The binder covers a surface of lactoylglutathione lyase from Dielma fastidiosa where two patches meet. One is acidic, with aspartates and glutamates gathered from several loops, a helix and a strand. The other is the end of a helix and the turn after it, where backbone lies exposed beside a tyrosine.

The target sequence: MKISNVGMYVNDLEGAKEFFMTTFDAQIHDIYEEDNGFKSYILKFDEGPKLELMNKPEIVDIKKDRNQAGLIHICLKVDSLEKLNEVITKFKASGYEILYEPATVGGKEVRAITFEDNILEVSA

The starting minibinder, 68 residues long: SEKRREAQDEKIRKILEEQREKFERGEVSEEKHAILRKLLKEAEDRRLRNAIQRLLARLVAALAAQAQ

The binder's third helix runs across both patches, while its second helix touches the turn. All complexes here are computed models, and every binding outcome is a prediction drawn from them rather than a measurement. Each mutant of the binder is compared with the parent sequence, meaning the best design so far.

R46M+R54Y+V60I, all in the third helix, is predicted to impair binding severely. In the parent sequence, Arg46 and Arg54 form salt bridges with target Asp61 and Asp12, respectively, and Val60 rests against target Lys90 and Ala93. The mutant has no reliable placement; losing two positive charges opposite an acidic patch is a plausible cause.

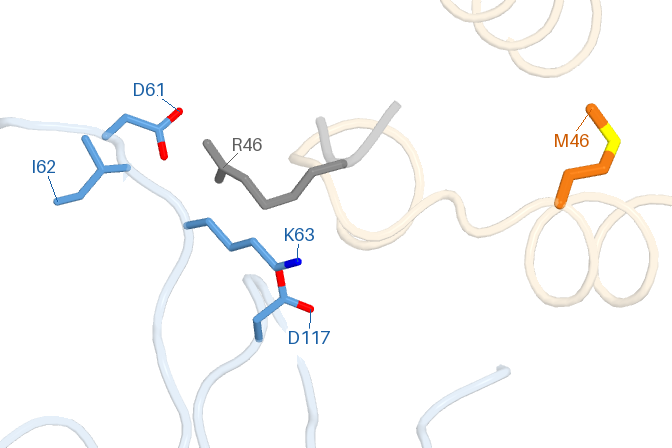
R46M laid onto the parent pose near target Asp61, Lys63 and Asp117, with the old side chain gray, the new one orange and target residues blue. Here and below, any dashes link polar atoms that lie close in one sampled model; the discussion ignores those that don't recur across predictions.

Q53L+R54L gives a predicted loss. Leu53 still touches target Tyr96 but lacks the glutamine's hydrogen bond to the backbone of target Gly95, while Leu54 lies against target Asp12 without pairing its charge. Contacts shift elsewhere too, and the new polar ones apparently do not compensate.

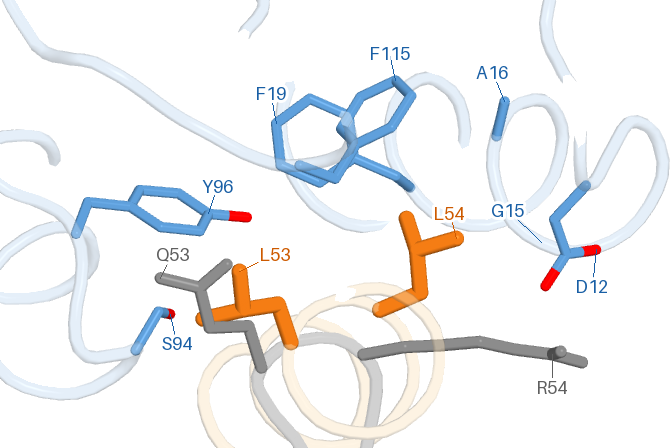
R54L and Q53L with target Asp12, Gly15, Tyr96 and Phe115.

Q53E+A57E is far less likely to bind, by the model. Gln53 loses its hydrogen-bond donor, and Ala57, which grazes target Ser94 and Tyr96, becomes larger and charged. No dependable pose emerges, perhaps because carboxylates suit neither backbone carbonyls nor the acids nearby.

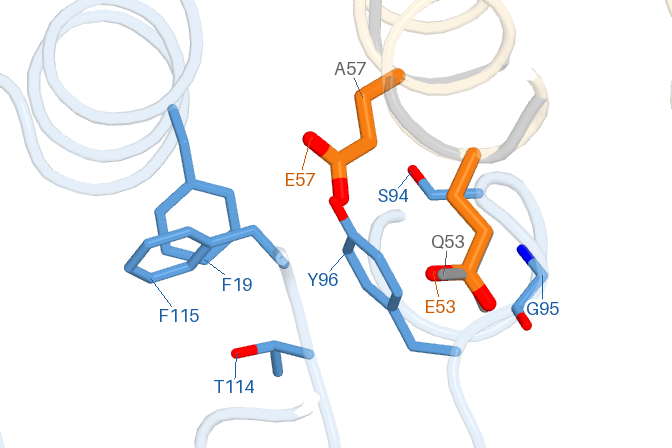
Q53E and A57E on the parent pose, near target Ser94, Gly95 and Tyr96.

N50R+A57Q is predicted to be harmful. Both positions start with only marginal contact. Arg50 now pairs with target Asp61 and Gln57 hydrogen-bonds to target Tyr96, although binder Arg58 loses its salt bridge to target Glu18. These contacts do not readily explain the decline.

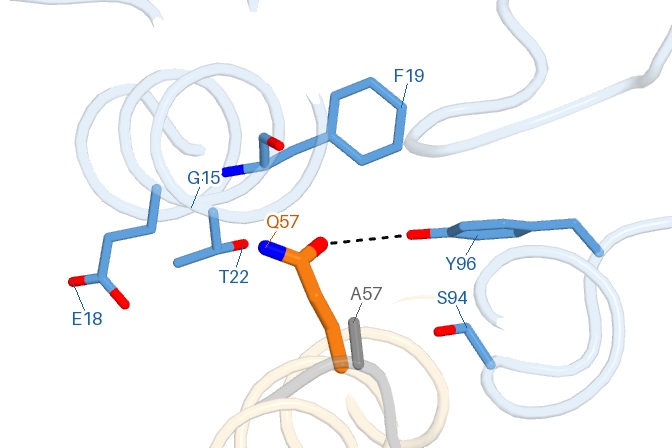
A57Q with target Glu18, Phe19 and Tyr96.

For N50Q+Q53E+A57G, the predicted loss is large. The binder cannot be placed with confidence. Glutamate again removes the donor that Gln53 offers the target backbone, and glycine may loosen the third helix, but the effects cannot be separated.

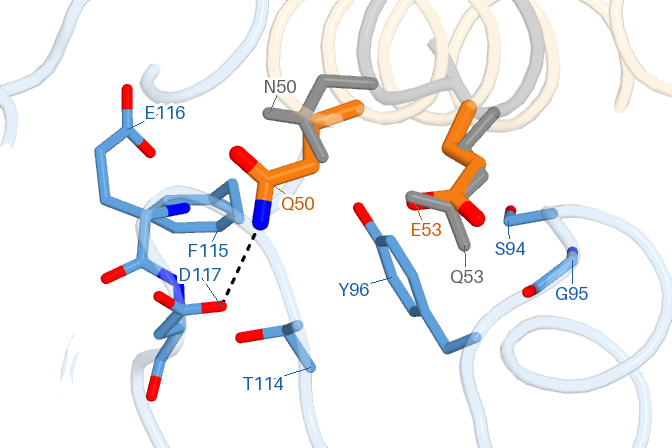
Q53E and N50Q with target Gly95, Tyr96, Glu116 and Asp117.

R5K+R37M is predicted to improve binding. In the second helix, Arg37 hydrogen-bonds to the backbone of target Lys92; Met37 instead lies against target Gly95, where the absence of a side chain may leave room for a flexible nonpolar group. Position 5, in the first helix, makes no steady contact, so methionine is the likelier contributor, though untested alone. Both mutations enter the parent sequence.

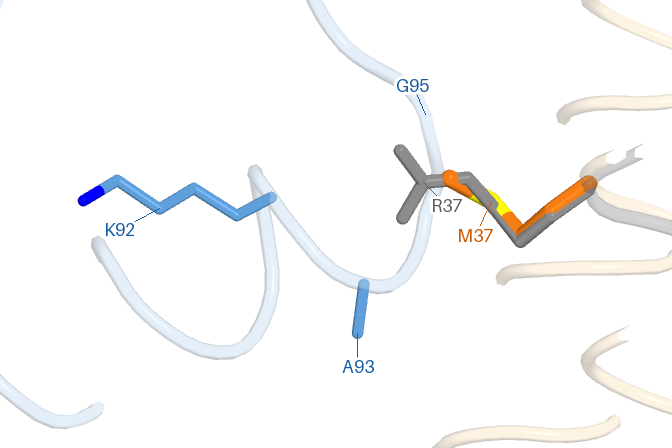
R37M with target Lys92, Ala93 and Gly95.

A7E+E21A+N50W brings a predicted gain. Where Asn50 only brushes the surface, Trp50 lies against target Asn11, Glu116 and Asp117 and hydrogen-bonds to that aspartate. An indole offers a broad face and an NH donor, which plausibly suits this patch. Binder Arg47 gains a hydrogen bond to target Asn11, and Arg54 takes over from Arg58 in pairing with target Glu18. The two first-helix mutations make no steady contact, though they could act indirectly. All three are carried forward.

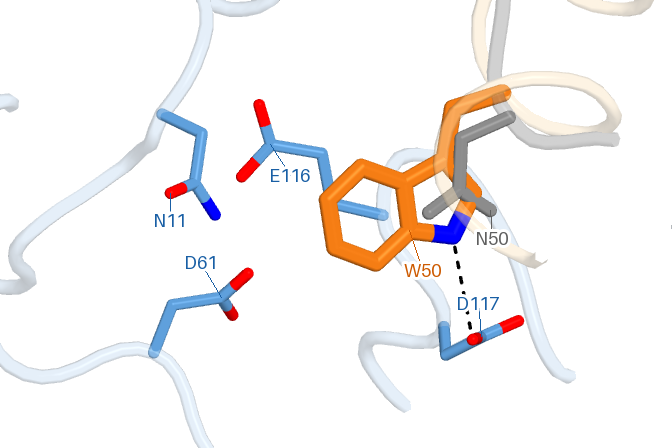
N50W with target Asn11, Asp61, Glu116 and Asp117.

M37L+L56Q is predicted to be very harmful. Met37 and Leu56 normally meet target Gly95 and Ser94, and the mutant finds no convincing pose. Branching at 37 or polarity at 56 could spoil the fit around the turn.

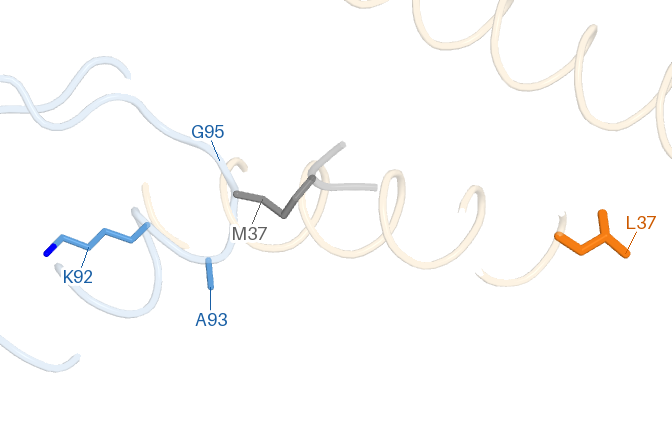
M37L on the parent pose, near target Lys92, Ala93 and Gly95.

With R47Y+Q53L, the model makes binding much less likely. Tyr47 hydrogen-bonds to target Asp61 but gives up the arginine's salt bridge and its bond to target Asn11. Leu53 again forfeits the backbone hydrogen bond, and binder Arg54 loses target Gly15 and Glu18. Packing seems a poor substitute for these polar links.

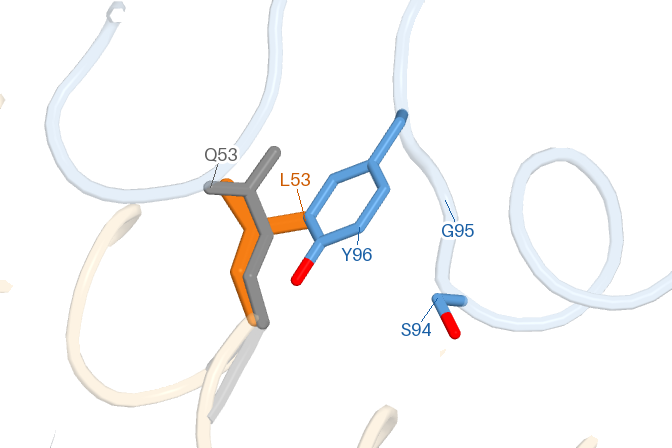
Q53L with target Ser94, Gly95 and Tyr96.

R54N+L56H produces a large predicted loss. Short, neutral asparagine cannot reproduce the salt bridges from Arg54 to target Asp12 and Glu18, and histidine puts a polar ring where leucine meets target Ser94. Either could matter, as the new pose is uncertain.

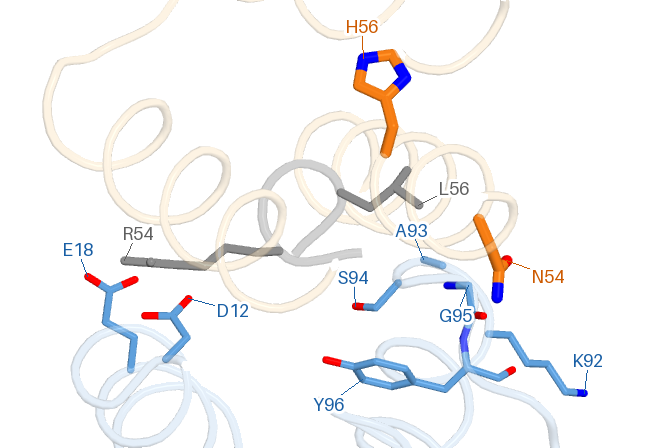
R54N and L56H on the parent pose, near target Asp12, Glu18 and Ser94.

L40D+W50E+L56K is predicted to impair binding greatly. Charges replace the leucines beside target Gly95 and Ser94 and the tryptophan beside target Glu116 and Asp117. With no trustworthy pose, lost packing and repulsion of Glu50 remain inferences.

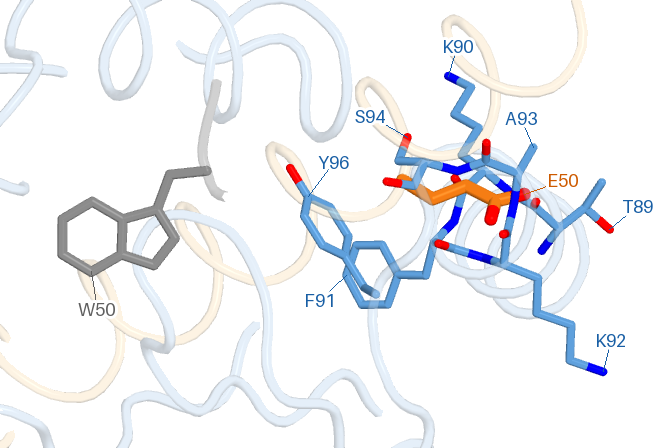
W50E on the parent pose, with target Lys90, Lys92, Ala93 and Tyr96 drawn.

R46A+W50H+R54L is much less likely to bind, by the model. His50 preserves the hydrogen bond to target Asp117, but neither it nor binder Arg47 retains the link to target Asn11. Ala46 no longer reaches target Asp61 or Lys63, and Leu54 keeps packing without salt bridges. The missing charges probably account for much of this.

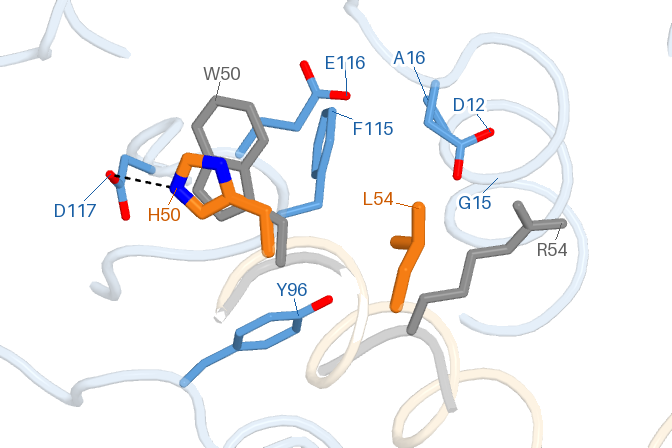
R54L and W50H with target Asp12, Gly15, Glu116 and Asp117.

M37L+Q53W comes out as a steep predicted loss. The model cannot settle on a pose. Tryptophan may be too bulky for the place Gln53 occupies against target Gly95 and Tyr96, but Leu37, present in an earlier large loss, is also suspect.

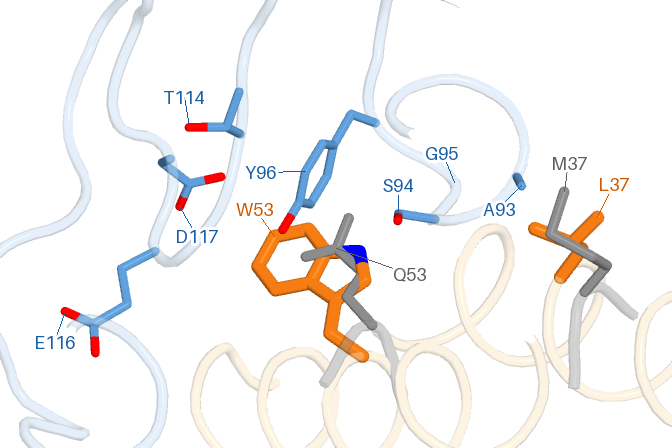
Q53W and M37L with target Ala93, Ser94, Gly95 and Tyr96.

L40I+R46A+R47V is predicted to be severely harmful. It removes both arginines that pair with target Asp61 and reshapes a side chain touching target Gly95. No reliable complex results, plausibly because the acidic loop is left without partners.

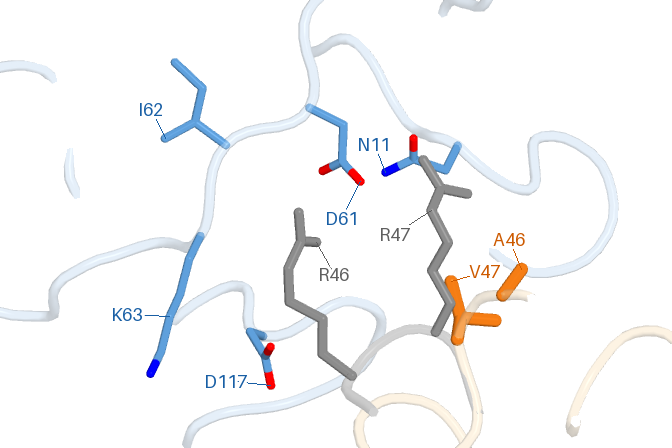
R46A and R47V on the parent pose, near target Asn11, Asp61 and Lys63.

W50Y+R54L is predicted to impair binding sharply. The placement is uncertain, but tyrosine retains a ring and a donor for target Asp117, whereas leucine offers no charge to target Asp12 or Glu18.

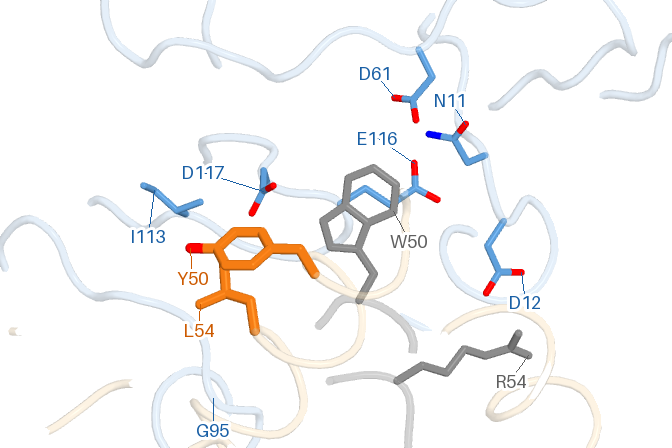
W50Y and R54L on the parent pose, near target Asn11, Asp12, Glu116 and Asp117.

L56I+R58H is less likely to bind, by the model. Ile56 still touches target Ser94, and His58 hydrogen-bonds to target Glu18, which Arg58 now scarcely reaches. However, binder Gln53 loses its bond to the backbone of target Gly95, which may outweigh the new contact.

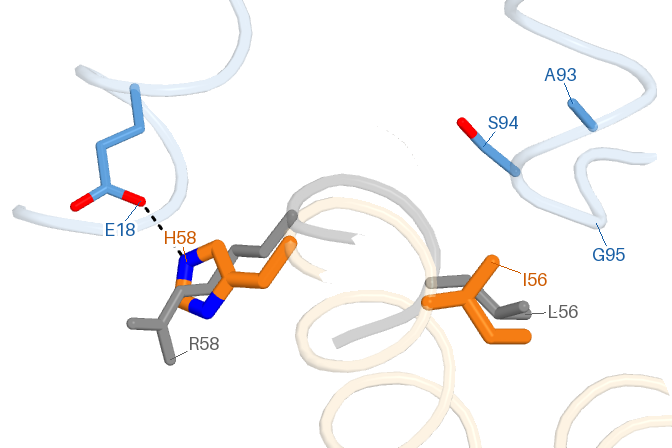
L56I and R58H with target Glu18 and Ser94.

K32M+I35E+W50Y is predicted to be harmless, leaving binding about level, and the parent sequence stays. The two second-helix positions make no steady contact. Tyr50 keeps the packing against target Glu116 and Asp117 and the hydrogen bond to the latter, though the links to target Asn11 lapse. This tolerance points to R54L as the likely problem in W50Y+R54L.

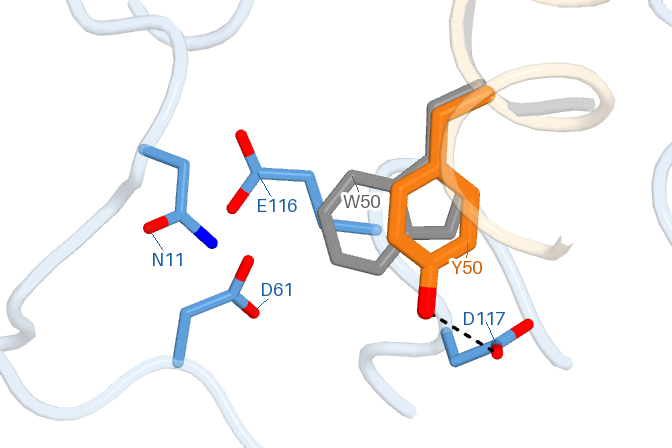
W50Y with target Asn11, Asp61, Glu116 and Asp117.

W50R+R54E gives a heavy predicted loss. Arg50 pairs with target Asp61 but abandons target Asn11 and Asp117. Glu54 sits close to target Asp12 and Glu116, presumably turning attraction into repulsion.

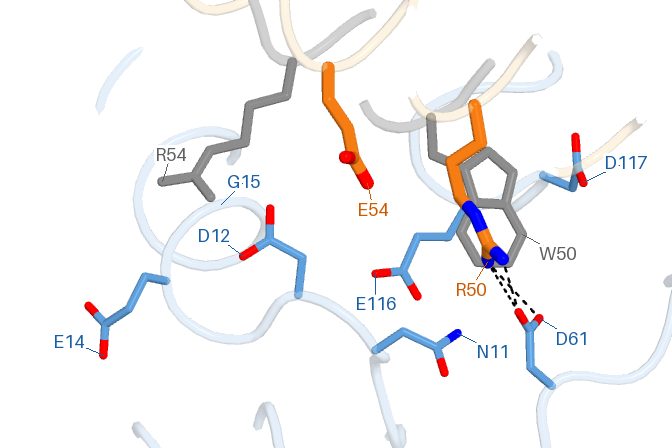
W50R and R54E with target Asp12, Asp61, Glu116 and Asp117.

The best design overall is R5K+A7E+E21A+R37M+N50W, which has a confidently modeled interface and is predicted to bind far better than the start.

Its sequence: SEKRKEEQDEKIRKILEEQRAKFERGEVSEEKHAILMKLLKEAEDRRLRWAIQRLLARLVAALAAQAQ

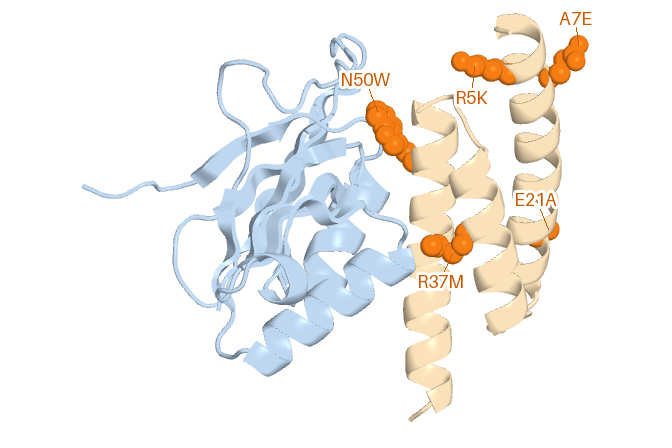
The whole final complex, with the target pale blue, the binder pale orange and side chains that differ from the start as orange spheres.

Over the acidic patch, the predictions favor positive charge: binder Arg46 and Arg47 at target Asp61, and binder Arg54 at target Asp12 and Glu18. Among these arginines, position 50 does best with a large aromatic that can donate a hydrogen bond to target Asp117, either tryptophan or, apparently, tyrosine.

At the target's turn, they favor Gln53 bonding to the backbone, as the unmutated His33 also does, with nonpolar packing from binder Met37, Leu40, Leu56 and Val60. They argue against removing the three arginines, placing acids at 50, 53 or 54, and making the packing leucines polar. Since every mutant combines mutations, each preference at a single position remains an inference.